# A minibinder against the glycine–tRNA ligase beta subunit

The binder covered a largely helical surface of the glycine–tRNA ligase beta subunit from Pseudomonadota, where charged side chains lay beside exposed hydrophobic ones and an adjoining loop.

Target sequence: MTRTGATHPLDFDRRLKAVARFRQMQTAASLAGANKRIRNILRRAEQDVPLQVDDALFEHQAEKDLAAALVRTSTAVWPLVERSDYTRALKQLAQLSEPVDRFFEDVLVMAEDQDQRSNRLALLNQLANLFLAIADISHLKPRRLTHES

Starting binder, 94 residues: NELDEIKKEFEELADIVENSKDVKEIVRALNRGIILYDILKQHEVLTKKERKKYRKIFAKRAKELAEEAAKKNPYFALDMEIMQDLWESDDEDD

In silico complex, binder last:
């Protein structure tokens, strides 16, 4: 028999770890794509971007969800960065991937209405600043965070 | 496995982008496609030839939507131009 008791539990454990690692890679790819897209949007918009997001202007649940996730993630991430706990900081940042994906699927950033457009750009600008601060500090790629070469 | 499922979904998105006439459906596929493409590229699931093929499909459709909207909805057209730039900029794999 090619199956032993050790082989069985080891194979099951490897599958569980592979799924978890895959989810981590999927969120990292999503955030990297989002960051690139956000930078292009902000550059191409050629308008002043407000510093503050106005919750009263939200029209989509995806806007509300992203704004809430951004506040929660920023609150959790900055203390971790100050302690140089980049592994946990990146883990917290990864929680943004799903709200960001839904935002881009459901929301048109370049709305015709100027107040709506400016508010959506402000939200994206806050997200871009968070990505930039962490990426600059970390220098580490996801592969280096999960494996010693 | 999960990468095979992601590749299958991505191929379905590419078909929607190339063949659908429903603008909302196309835009959703363009957005979702960026995410899945980056995953497939990072895990080296797509060959260099496949990456070039799909970038061309997605960029072409974003360009078409931008051109169709240019006078009627210039902000949507700008959003689609940004989408086109995203798909074309991945031509720089170096």
């Amino acid at each position: 028999m090619t199956r032993t008791g050790a082989t069985h539990p080891l194979d099951f454990d490897r599958r569980l770890k592979a799924v978890a690692r895959f989810r981590q890679m999927q969120t990292a790819a999503s955030l990297a794509g989002a960051n690139k897209r956000i930078r292009n949007i902000l550059r191409r918009a050629e308008q002043d971007v407000p510093l503050q997001v106005d919750d009263a202007l939200f029209e989509h649940q995806a806007e509300k969800d992203l704004a809430a996730a951004l506040v929660r993630t920023s609150t959790a991430v900055w203390p971790l960065v100050e302690r140089s706990d980049y592994t946990r900081a990146l883990k917290q940042l990864a929680q943004l991937s799903e709200p960001v994906d839904r935002f881009f699927e459901d929301v048109l950033v370049m709305a015709e209405d100027q107040d709506q457009r400016s508010n959506r750009l402000a939200l994206l600008n806050q997200l871009a600043n968070l990505f930039l601060a962490i990426a600059d500090i970390s220098h580490l790629k996801p592969r280096r965070l999960t494996h010693e070469s | 496995n999960e990468l095979d499922e992601i590749k299958k979904e991505f191929e379905e998105l590419a078909d929607i982008v190339e063949n659908s006439k429903d603008v909302k459906e196309i835009v959703r596929a363009l957005n979702r496609g960026i995410i899945l493409y980056d995953i497939l590229k990072q895990h080296e699931v797509l060959t260099k030839k496949e990456r070039k093929k799909y970038r061309k499909i997605f960029a072409k459709r974003a360009k078409e939507l931008a051109e169709e909207a240019a006078k009627k909805n210039p902000y949507f057209a700008l959003d689609m131009e940004i989408m086109q730039d995203l798909w074309e900029s991945d031509d720089e794999d170096d």

Every structure and binding outcome here was computed, and none came from an experiment. Each variant was made from the running best and compared with it. Residues belong to the binder unless labelled as the target's.

## Around target R44, E105 and the M110 loop

The substitution E81->M replaced a helix 4 glutamate that formed a salt bridge with target R44. Predicted affinity decreased. The variant had no reliable bound structure, but neutral methionine probably could not make up for the lost charge pair.

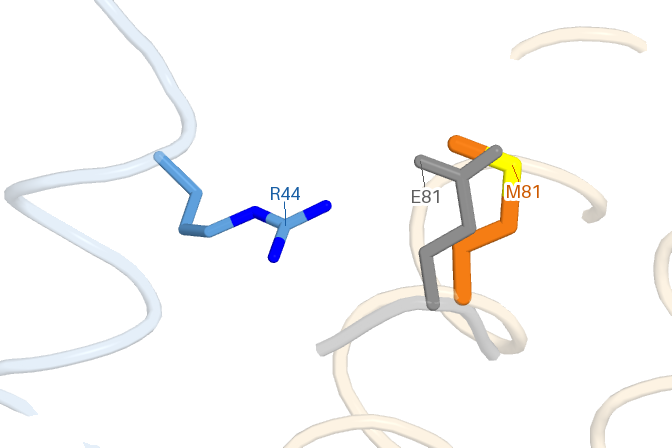
E81->M beside target R44, with the old side chain in gray, the new one in orange and the target in blue. In every panel, a dashed line is a polar contact in that particular model; the text counts only contacts that most of the models share.

L78->Q and E81->M together changed a leucine resting against target R44 and the glutamate paired with it. Computed binding went down. The binder's placement was uncertain, and the glutamine's own contribution remained unclear.

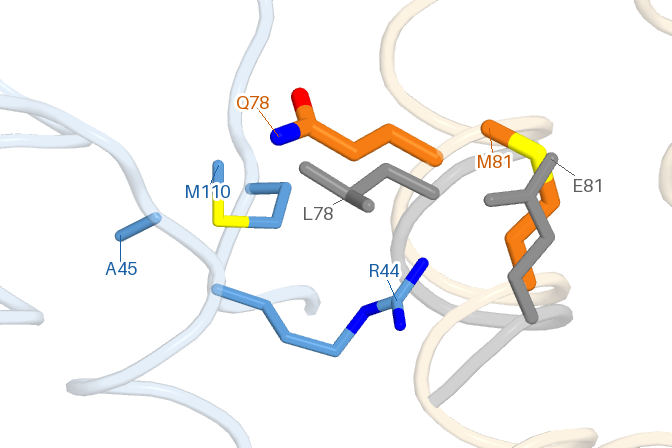
L78->Q and E81->M with target R44, A45 and M110.

In helix 4, Y75->K replaced a tyrosine that lay against target M110 and R117 and hydrogen-bonded to the latter. The predicted effect was strongly negative. No dependable arrangement emerged, though losing the ring and bringing positive charge near an arginine may have been costly in this background.

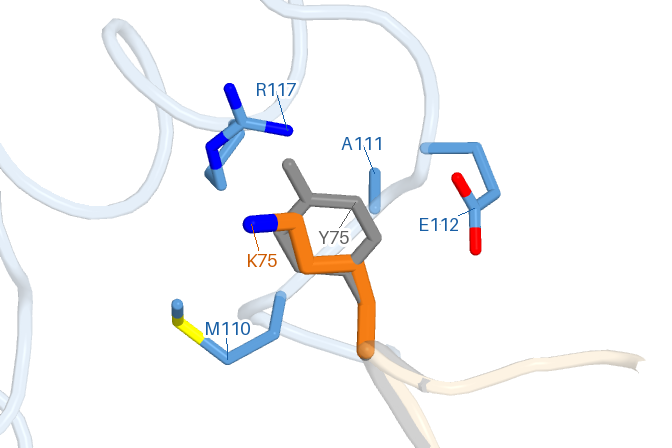
Y75->K with target M110, A111, E112 and R117.

Y75->Q changed the same tyrosine, alongside L3->K at a helix 1 position with no consistent target contact. The pair was predicted to destabilize the complex greatly. Its geometry was unresolved, but the missing ring was again a plausible cause.

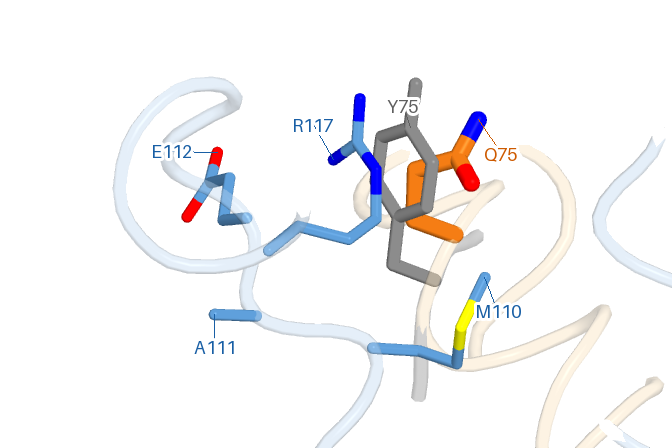
Y75->Q with target M110, A111, E112 and R117.

R32->Q neutralized a helix 2 arginine that only grazed target E105. Computed binding went down sharply, and the binder could not be placed reliably. So faint a contact did not explain the loss, although longer-range attraction to the glutamate may have mattered.

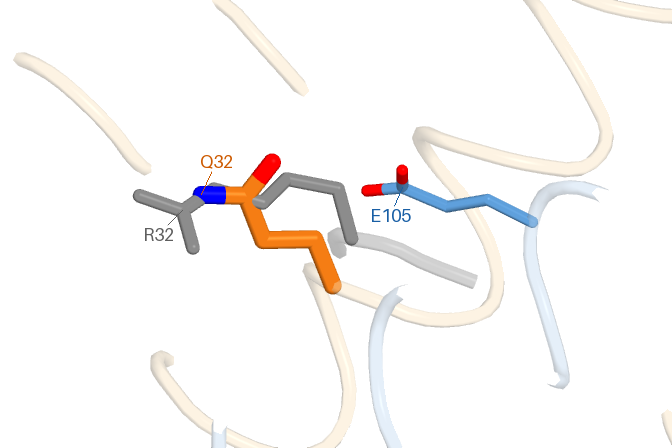
R32->Q beside target E105.

Y75->H and L78->D altered the tyrosine against target M110 and R117 and the leucine against target R44. Together they were expected to hurt badly, so the starting design remained the running best. With no trustworthy model of the complex, reduced hydrophobic coverage was only a possible explanation.

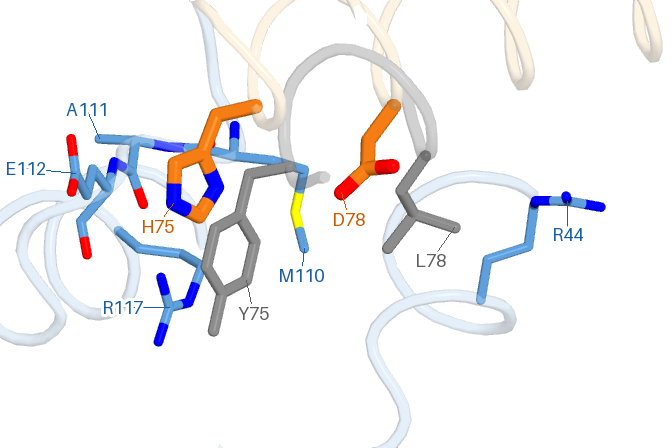
Y75->H and L78->D with target R44, M110, E112 and R117.

## The target Q26 patch, D101 and the loop edge

In helix 2, I35->T changed a residue touching target D101, while H43->F changed one with no lasting partner. Predicted affinity increased, and both were carried forward. T35 kept its contact and added a hydrogen bond to target D101, F43 settled against target F22 and M25, and binder I34 reached target R37. A hydroxyl suits a carboxylate and a phenyl ring suits a hydrophobic patch, so either substitution could have contributed.

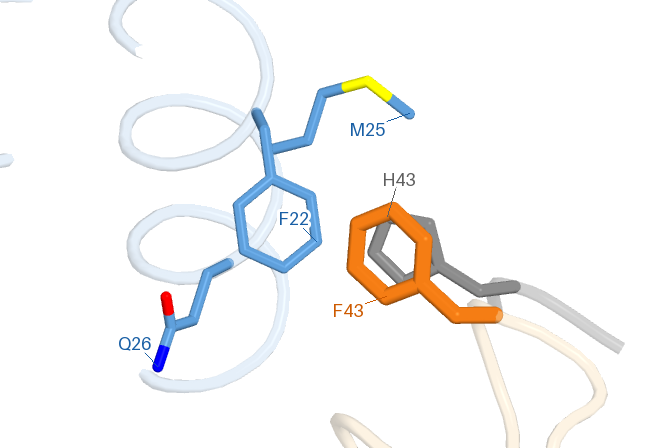
H43->F with target F22, M25 and Q26.

I6->K replaced a helix 1 isoleucine that only brushed target Q26. Computed binding went up markedly, making this the running best. K6 now leaned on that glutamine, and binder F43 traded target F22 for Q24. Farther away, binder Y75 gained target E112 and binder L78 gained target M110. A long, flexible side chain with a polar tip probably suited this polar edge.

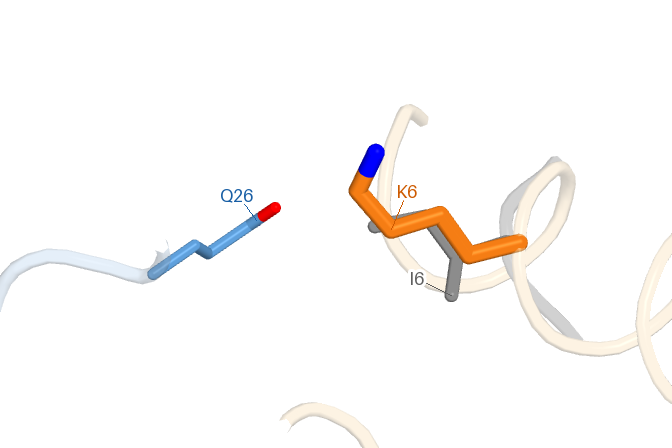
I6->K beside target Q26.

K6->V shortened the side chain lying against target Q26. Predicted affinity decreased steeply. Valine hardly reached the glutamine, and although binder E2 and L3 regained target F22, the salt bridge from binder R28 to target E105 disappeared. Like isoleucine, valine seemed too short and nonpolar here.

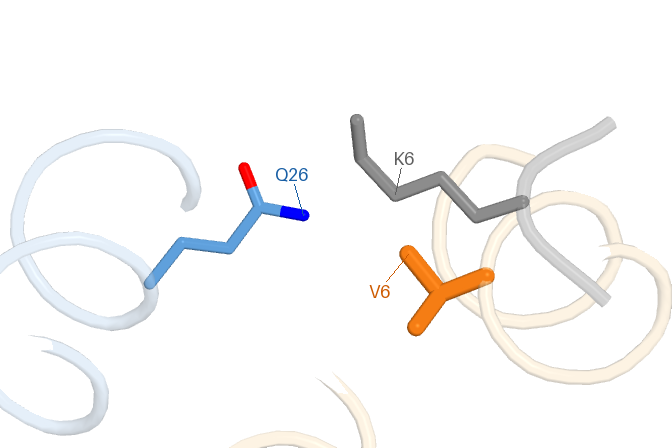
K6->V beside target Q26.

N73->D changed a loop residue touching target E112, and Y75->L replaced the ring against target M110, E112 and R117. The predicted effect was large and negative. D73 held no stable contact, L75 still met target M110 and R117 but made no hydrogen bond, and binder F76 left target L108. Repulsion from target E112, loss of the tyrosine, or both could have been responsible.

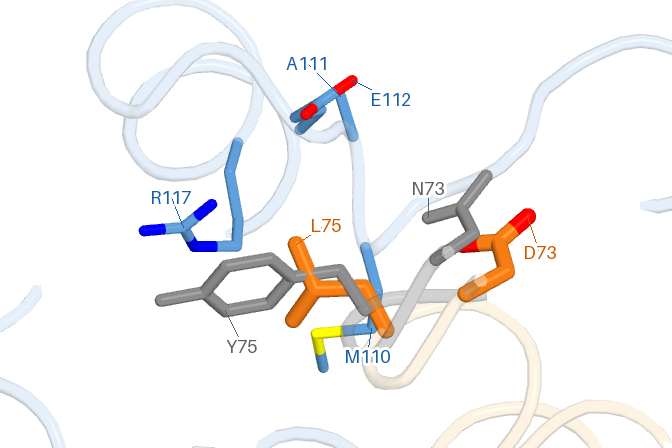
N73->D and Y75->L with target M110, A111, E112 and R117.

K6->E reversed the charge of the lysine beside target Q26. This was expected to hurt, and lysine stayed. E6 found no regular partner, while binder L3 and F43 returned to target F22. The penalty was smaller than with valine, suggesting that polarity mattered as well as direct contact.

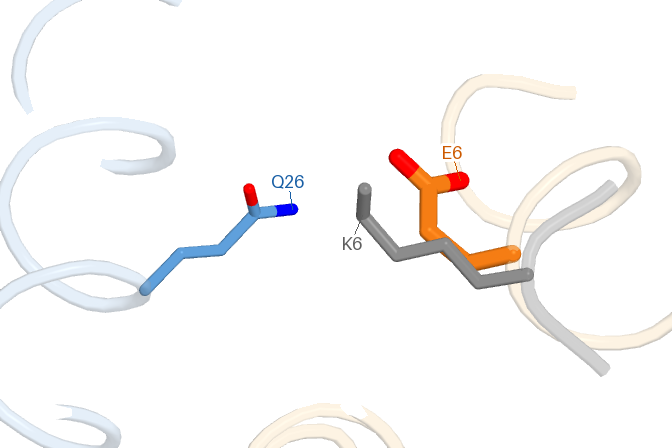
K6->E beside target Q26.

## The center around target R37 and I41

D38->N neutralized a helix 2 residue skimming target A29 and G33, while D79->Y replaced a helix 4 aspartate against target L108 and M110. The pair was predicted to stabilize the complex and joined the running best. N38 remained peripheral, whereas Y79 kept the aspartate's partners and added target I41. Binder R32 also formed a salt bridge with target E105. A ring plausibly suited this hydrophobic patch better than a carboxylate, though neither substitution was tested alone.

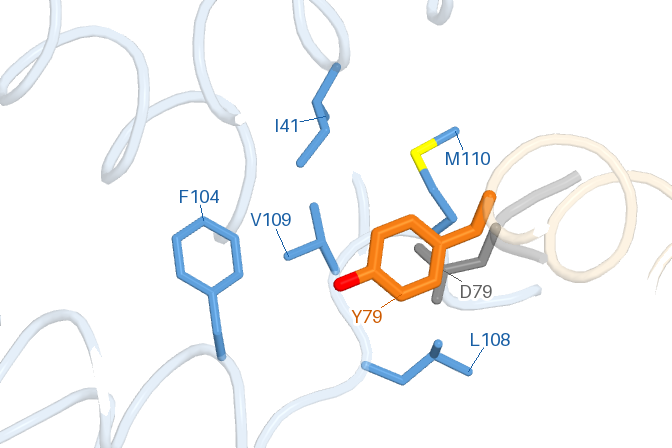
D79->Y with target I41, F104, L108, V109 and M110.

F43->H and Y79->D restored the starting residues in place of rings covering target F22, M25 and Q26 and target I41, L108 and M110, respectively. Computed binding went down. H43 retained only target Q26, and D79 lost target I41. This suggested that hydrophobic coverage mattered, without showing which site mattered more.

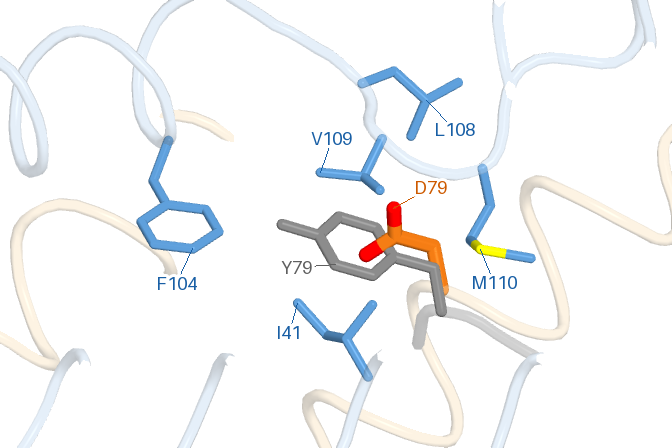
Y79->D with target I41, F104, L108, V109 and M110.

I34->L reshaped a helix 2 side chain resting on target R37. The predicted effect was positive, and leucine was kept. It touched the same arginine, so the contacts offered no explanation. Leucine's greater preference for helices may have played a part.

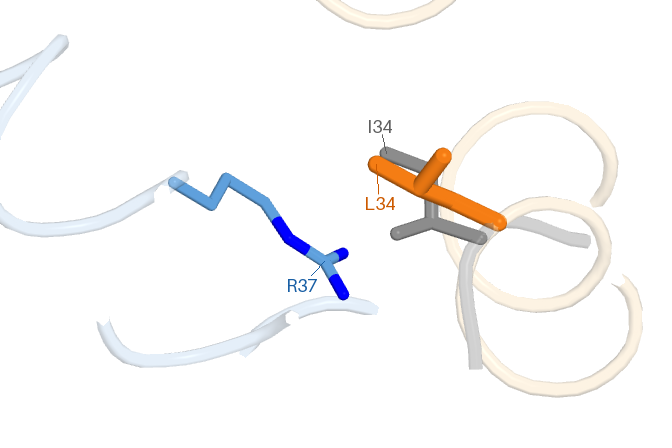
I34->L beside target R37.

## The flanks near target F22, K36 and E112

L3->T replaced the helix 1 leucine lying against target F22. Predicted affinity decreased. T3 merely skimmed target Q26, and binder F43 also lost target F22. The smaller, more polar residue probably weakened a shared hydrophobic cluster.

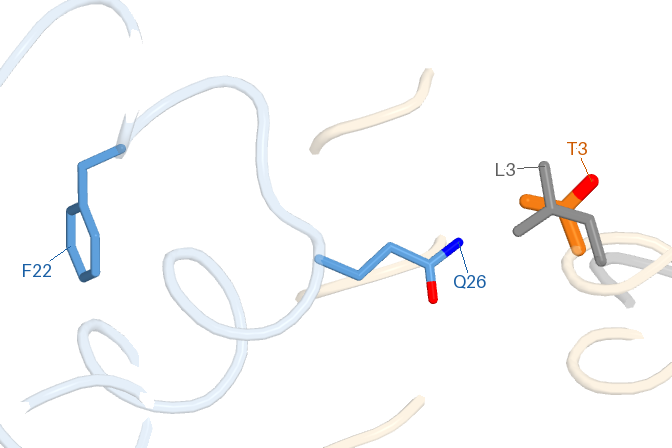
L3->T with target F22 and Q26.

Q42->M changed a helix 2 contact with target A29, while L86->Y enlarged a helix 4 residue against target K36, R37 and N40. The variant was predicted to destabilize the complex. M42 kept its partner, but Y86 lost target N40. Binder S89 also lost its hydrogen bond to target K36, and binder R32 its salt bridge to target E105. The bulky ring may have disturbed the fit, although methionine could have shared the blame.

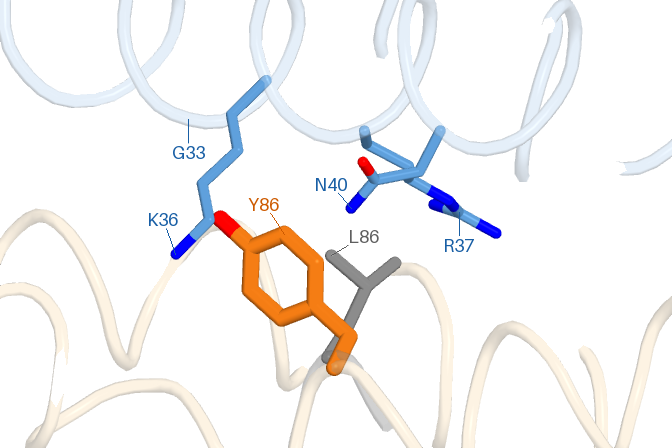
L86->Y with target G33, K36, R37 and N40.

Y75->K removed the tyrosine against target M110 and R117, and L86->I changed the leucine spanning target K36, R37 and N40. Computed binding stayed about level, and neither was adopted. K75 contacted target M110, E112 and R117, despite sharing the arginine's charge, while I86 kept only target R37. The backbones of binder K75 and F76 hydrogen-bonded to target E112 as binder N73 let go of it. These bonds may have offset the losses, but the tolerance for lysine could have come from either I86 or the earlier substitutions.

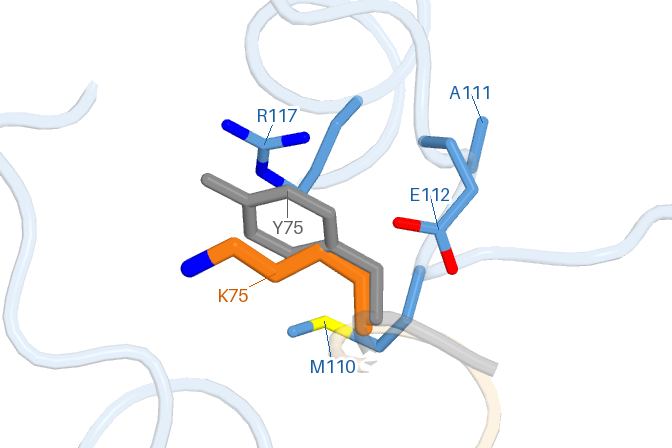
Y75->K with target M110, A111, E112 and R117.

## The interface as a whole

The overall best design carried I6->K, I34->L, I35->T, D38->N, H43->F and D79->Y. Its predicted affinity was far above that of the starting design, and its interface was modelled with confidence.

Final sequence: NELDEKKKEFEELADIVENSKDVKEIVRALNRGLTLYNILKQFEVLTKKERKKYRKIFAKRAKELAEEAAKKNPYFALYMEIMQDLWESDDEDD

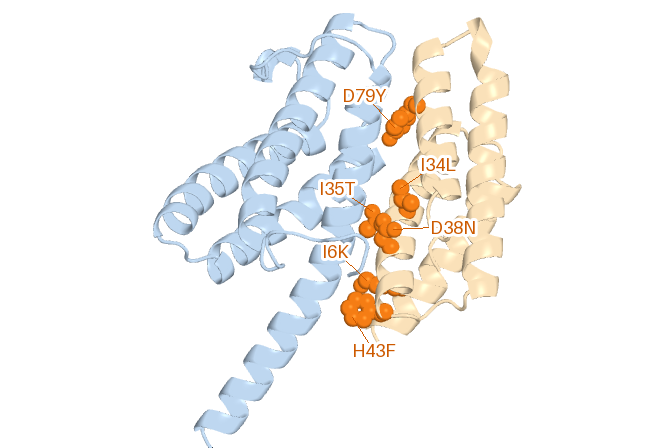
The final complex, with the target in pale blue, the binder in pale orange and side chains that differ from the start as orange spheres.

The predictions favored hydrophobic side chains over the target's nonpolar patches: binder L3 and F43 at target F22, and binder F76 and Y79 around target L108. They also favored leucine at binder position 34 against target R37, and were consistent with keeping binder L78, L86 and Y75, although the tyrosine was replaceable in one combination.

Around this core, the models favored complementary polar groups: acidic E81 and D85 for target R44, basic R28 and R32 for target E105, and hydrogen bonds from binder N31, T35 and N73 to target R37, D101 and E112, respectively. Lysine was the best residue tried at binder position 6, even though it was not among the final design's main contacts.

The predictions argued against branched hydrophobic residues or an acid at binder position 6, threonine at 3, and removing the charge at 32 or 81. Acids at binder positions 73, 78 and 79 and a bulky ring at 86 also looked unfavorable, though only in combined substitutions.